# A three-helix minibinder against an ArsR family regulator

A histidine, flanked by glycine and proline in a short loop between helices, marks this site on an ArsR family transcriptional regulator from Betaproteobacteria. Hydrophobic and basic side chains lie around it. All structures and binding effects described here are computed, not observed.

Target sequence: MSTSCCDPQAPIEVPALSEEQIALMCKALGHPARLRLFKHLAQFGQCYFGSLADILPLAPSTISKHVTILREAGLISGASDEQRMCYCVERERFALLQLALGGI

Starting binder, 71 residues: MSPIDVLIASLEEFLEWLVEQLLELYKAMGKEEEAKEQVEKLRKRFDEIMEVTIELFEEDEDDREDLKEWA

Each step mutates the template, meaning the best design so far, and only a predicted improvement replaces it. Mutated residues always belong to the binder.

## Step 1: Phe46Tyr

Phe46, in helix 2, rests against target Leu101. Phe46Tyr likely gives a poorer binder than the template. Tyrosine only grazes Leu101, and binder Ser10 and Gln38 lose hydrogen bonds to the target backbone. The added hydroxyl may sit badly in this nonpolar contact.

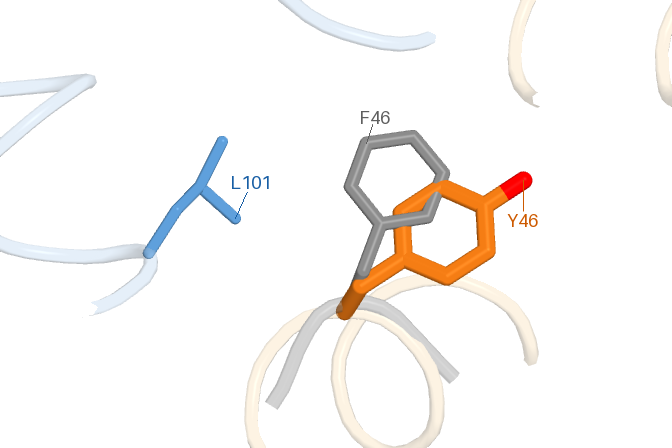
Phe46Tyr beside target Leu101, with the old side chain gray, the new one orange and target residues blue. The close-ups each come from a single predicted structure, whose polar contacts are dashed; the discussion ignores those that don't recur across predictions.

## Step 2: Leu25Arg

Leu25, in helix 1, has no lasting target contact. Leu25Arg is predicted to make binding no different. Arginine just brushes target Ile104, suggesting a peripheral position. The same Ser10 and Gln38 hydrogen bonds disappear, so their loss alone need not be costly.

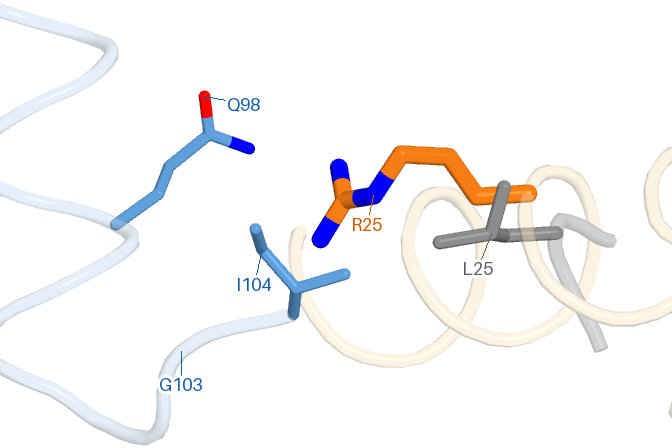
Leu25Arg with target Gln98, Gly103 and Ile104.

## Step 3: Phe57Val

Phe57, in helix 2, leans on target Lys27. With Phe57Val in place, the binder is predicted to outperform the template and replaces it. Valine keeps that contact. Binder Ser10 gains target Pro32 and binder Asp66 a backbone hydrogen bond with target His31, while binder Val52 and Leu56 lose some packing. The smaller side chain may let the binder settle toward the histidine loop.

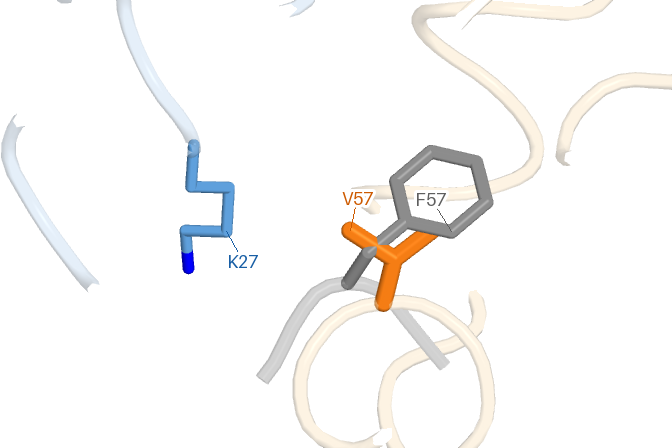
Phe57Val beside target Lys27.

## Step 4: Leu18Ile and Leu42Phe

Leu18, in helix 1, touches target Phe94, and Leu42, in helix 2, covers target Leu101, Gly102 and Gly103. The computed verdict on this variant is an impaired binder. Isoleucine adds target Gln98 and Ile104, while phenylalanine trades Gly103 for Ile104. Broader contact evidently does not ensure better fit, though neither mutation can be singled out.

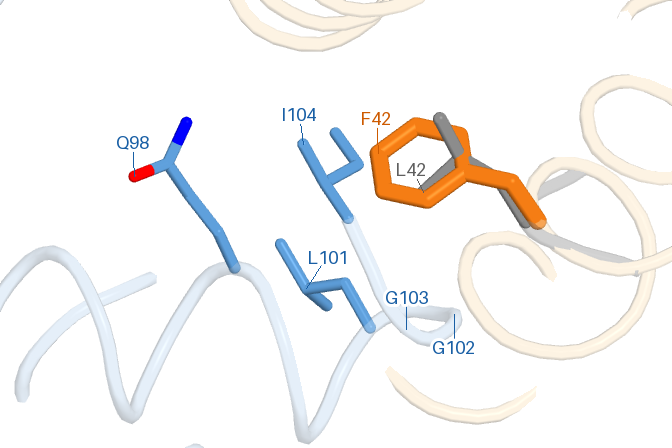
Leu42Phe with target Gln98 and Leu101 through Ile104.

## Step 5: Glu13Trp

Glu13, in helix 1, touches target Leu35 and forms a salt bridge with target Lys39. Predicted binding after Glu13Trp is on par with that of the template. Tryptophan lies against target Leu35, Arg36 and Lys39, and this packing may offset the lost charge pair.

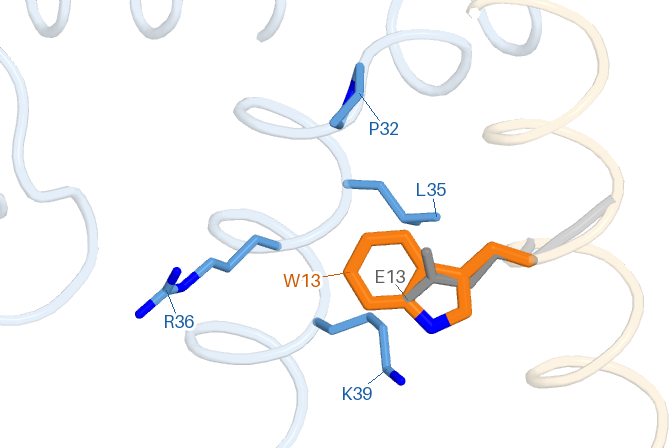
Glu13Trp with target Pro32, Leu35, Arg36 and Lys39.

## Step 6: Leu11Phe and Leu42Arg

Leu11, in helix 1, meets target Cys26 and Gly30, while Leu42 covers target Leu101 through Gly103. Modelled binding is greatly diminished by this pair. Phenylalanine loses Gly30 and arginine loses Gly103. A ring too bulky for its place, a charge on a nonpolar surface, or both could be responsible.

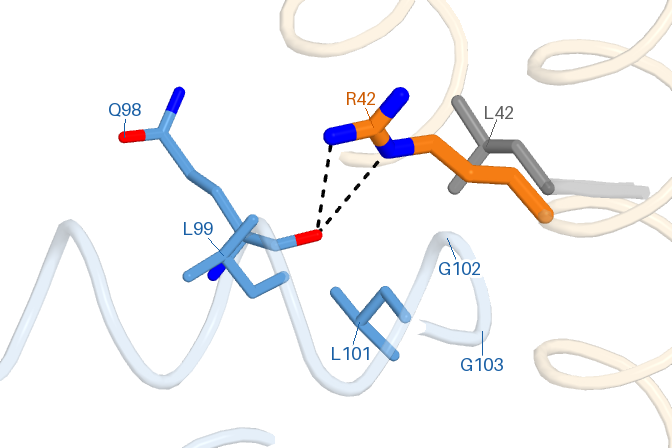
Leu42Arg with target Gln98, Leu99 and Leu101 through Gly103.

## Step 7: Leu56Phe

Leu56, in helix 2, sits against target Ala23. Leu56Phe likely yields a far poorer binder than the template. Phenylalanine still touches Ala23, and binder Gln38 loses its hydrogen bond. These contacts do not explain so large a drop, though the rigid ring may lack room.

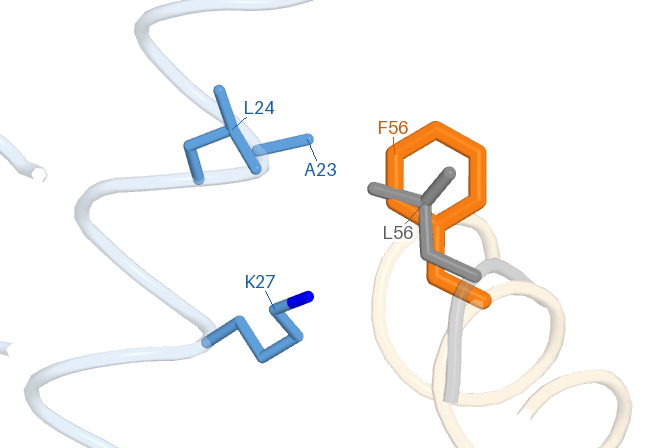
Leu56Phe with target Ala23, Leu24 and Lys27.

## Step 8: Asp66Glu

Asp66, in helix 3, has a backbone hydrogen bond with target His31 and salt bridges to target Arg34 and Lys65. Asp66Glu makes predicted binding weaker. Glutamate keeps the Arg34 bridge but merely touches His31 and Lys65. The extra methylene probably carries the carboxylate past its best position.

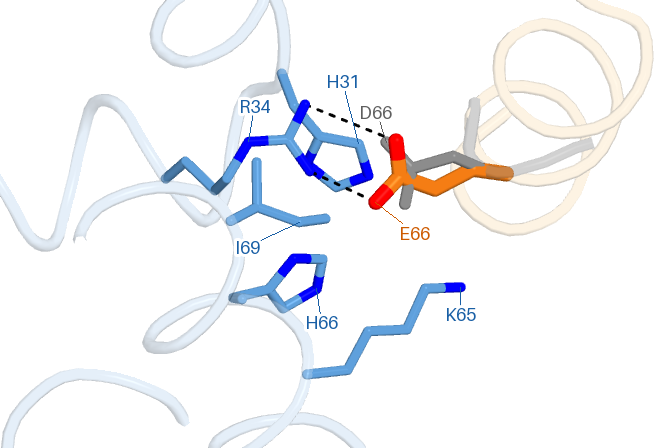
Asp66Glu with target His31, Arg34, Lys65, His66 and Ile69.

## Step 9: Ser10Lys

Ser10, in helix 1, hydrogen-bonds to the backbone of target Leu29 and His31 and nestles against Gly30, His31 and Pro32. With Ser10Lys, the binder is expected to underperform the template by a wide margin. Lysine reaches target Leu35 but makes neither hydrogen bond. A long, charged chain probably fits poorly so close to the loop.

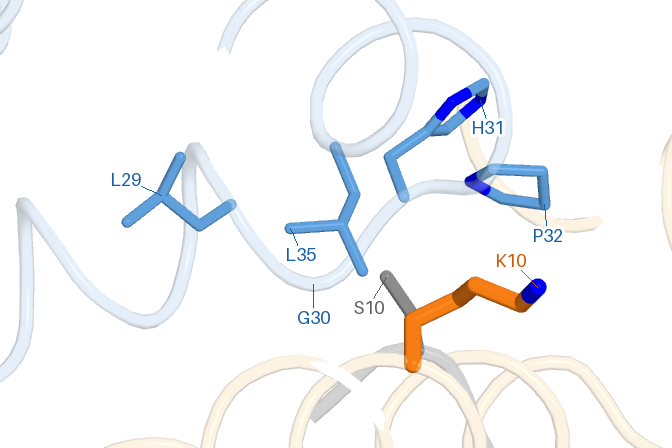
Ser10Lys with target Leu29 through Pro32 and Leu35.

## Step 10: Leu7Gly and Leu67Phe

Leu7, in helix 1, covers target Gly30, and Leu67, in helix 3, touches target His31. The predicted verdict is a severely impaired binder. Glycine hardly reaches Gly30, phenylalanine adds target Pro32, and target Lys27 switches its salt bridge from binder Asp63 to Asp60. Glycine removes packing and tends to destabilize helices, but the ring may share the blame.

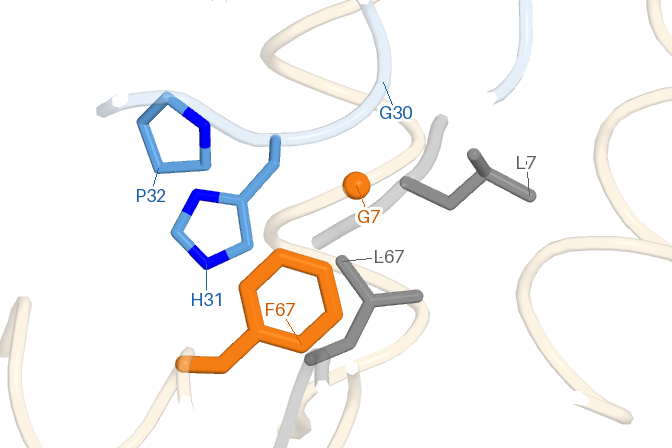
Leu7Gly and Leu67Phe with target Gly30, His31 and Pro32.

## Step 11: Ser10Gln

Ser10 fits against the target's histidine loop and bonds to its backbone. Computed binding after Ser10Gln is worse than that of the template. Like lysine, glutamine extends to target Leu35 and lacks serine's hydrogen bonds. Since it is neutral, size seems part of the problem, with lysine's charge perhaps adding to it.

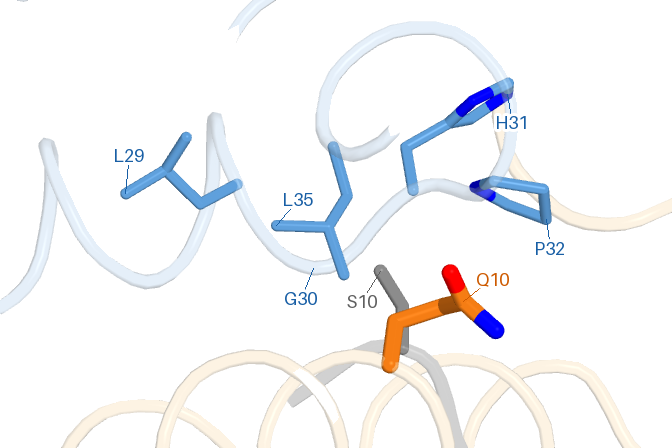
Ser10Gln with target Leu29 through Pro32 and Leu35.

## Step 12: Asp63Glu

Asp63, in helix 3, forms a salt bridge with target Lys27. Predicted binding is enhanced by Asp63Glu, and the variant becomes the template. Glutamate still touches Lys27 but pairs with target Arg34, which binder Asp66 releases. Binder Asp60 takes over Lys27, and binder Asp62 pairs with target Lys65. The longer reach appears to distribute the acids better across this basic patch.

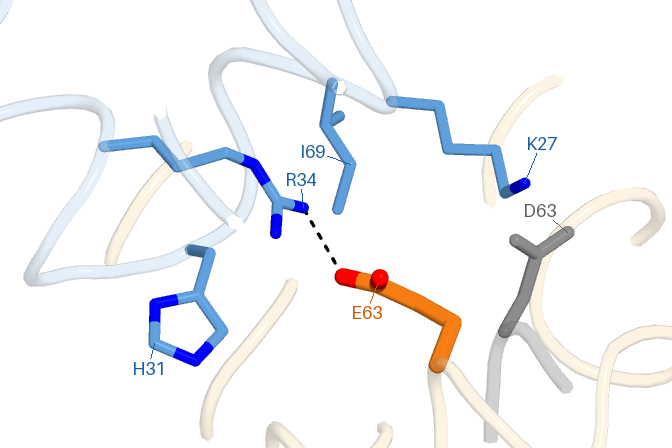
Asp63Glu with target Lys27, His31, Arg34 and Ile69.

## Step 13: Asp62Met and Glu63Asp

In helix 3, Asp62 pairs with target Lys65 and Glu63 with target Arg34. The double mutant is likely a much poorer binder than the template. Methionine finds no lasting partner, and aspartate returns to target Lys27. The reversal undoes the previous step, and removing the neighboring charge plausibly adds to the cost.

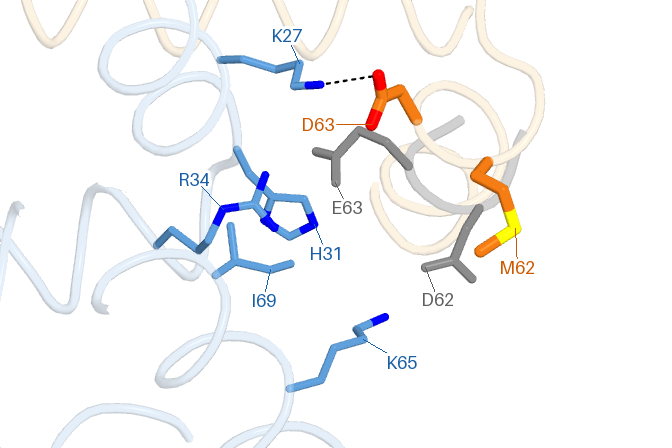
Asp62Met and Glu63Asp with target Lys27, His31, Arg34, Lys65 and Ile69.

## Step 14: Thr53Ala

Thr53, in helix 2, contacts target Cys26 and Lys27. Thr53Ala leaves predicted binding about the same. Alanine only skims target Ala23 and Lys27. Either threonine's packing contributes little, or alanine's preference for helices compensates.

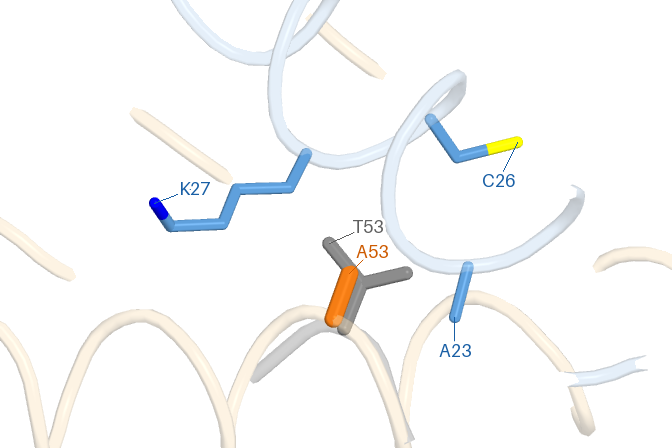
Thr53Ala with target Ala23, Cys26 and Lys27.

## Step 15: Ile49Arg

Ile49, in helix 2, lies against target Ile22, Cys26 and Leu101. With Ile49Arg, the binder is predicted to match the template. Arginine loses Cys26, keeps the other contacts and takes over a salt bridge to target Glu19 from binder Arg45. The bridge changes hands, which may explain why nothing is gained.

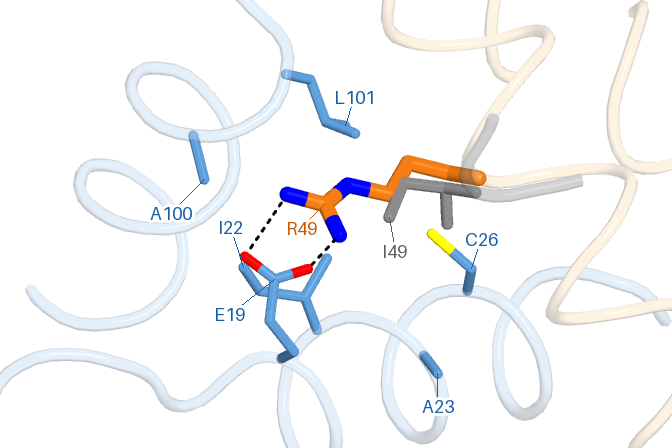
Ile49Arg with target Glu19, Ile22, Ala23, Cys26, Ala100 and Leu101.

## Step 16: Phe14Leu and Glu51Lys

Phe14, in helix 1, sits among target Leu29, Leu35, Phe94 and Leu97, while Glu51, in helix 2, has no lasting target contact. The computed verdict is an improved binder, which becomes the template. Leucine retains only Leu29 and Leu35, and lysine stays off the interface. Leucine may relieve crowding, or lysine may ease repulsion within the acidic binder, but their effects cannot be separated.

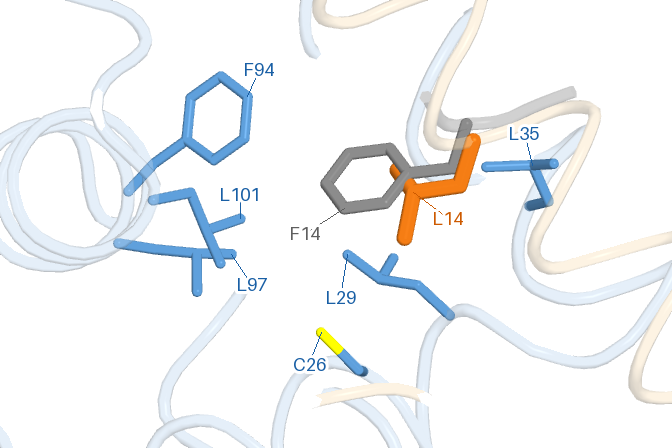
Phe14Leu with target Cys26, Leu29, Leu35, Phe94, Leu97 and Leu101.

## Step 17: Ser10Thr and Leu42Phe

Ser10 now touches target Gly30 and His31, and Leu42 touches target Leu101. Modelled binding after both mutations is worse than that of the template. Threonine adds target Pro32 and Leu35, and phenylalanine adds target Gly102. Extra bulk at either position could be the cause.

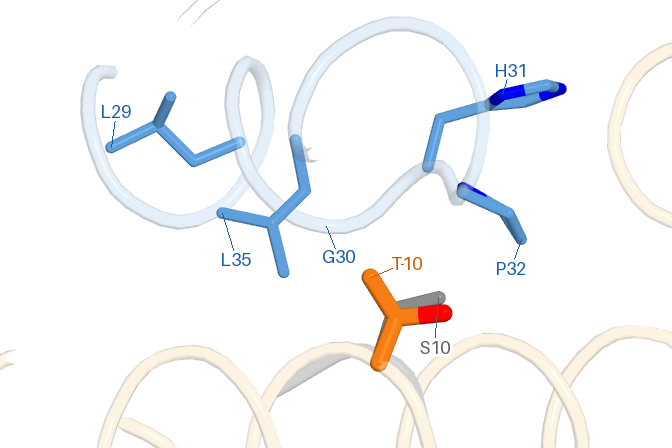
Ser10Thr with target Leu29 through Pro32 and Leu35.

## The final design

The best design carries Phe14Leu, Glu51Lys, Phe57Val and Asp63Glu. It is predicted to bind far better than the starting binder, with a confidently modelled interface.

Final sequence: MSPIDVLIASLEELLEWLVEQLLELYKAMGKEEEAKEQVEKLRKRFDEIMKVTIELVEEDEDEREDLKEWA

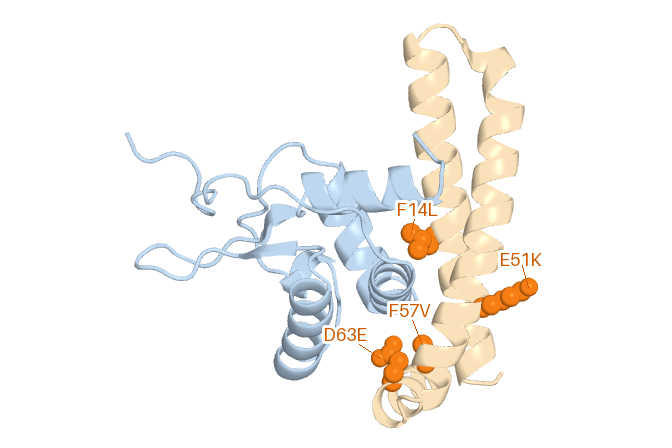
The final complex, with the target pale blue, the binder pale orange and the side chains that differ from the start as orange spheres.

## What the target wants

At the target's histidine loop, the predictions favor a small serine at binder position 10, with leucines retained at 7, 11 and 67. Binder Trp70 also covers this loop, and Trp17 lies against target Phe38 and Phe94, though neither was varied.

On the nonpolar surfaces, they favor moderate aliphatic side chains, namely leucine at binder positions 14, 18, 42 and 56 and valine at 57, together with Phe46 against target Leu101. The evidence for 7, 11, 14, 18, 42 and 67 comes only from paired mutations.

Opposite target Lys27, Arg34 and Lys65, they favor acids of suitable length: glutamate at binder position 63 and aspartate at 66, with Asp60 and Asp62 retained. Binder positions 13, 25, 49 and 53 tolerate the substitutions tried.

The predictions argue against long side chains at binder position 10, a hydroxyl on the ring at 46 and an aromatic ring at 56. Every variant that enlarges Leu42 also fares worse, although always alongside another mutation.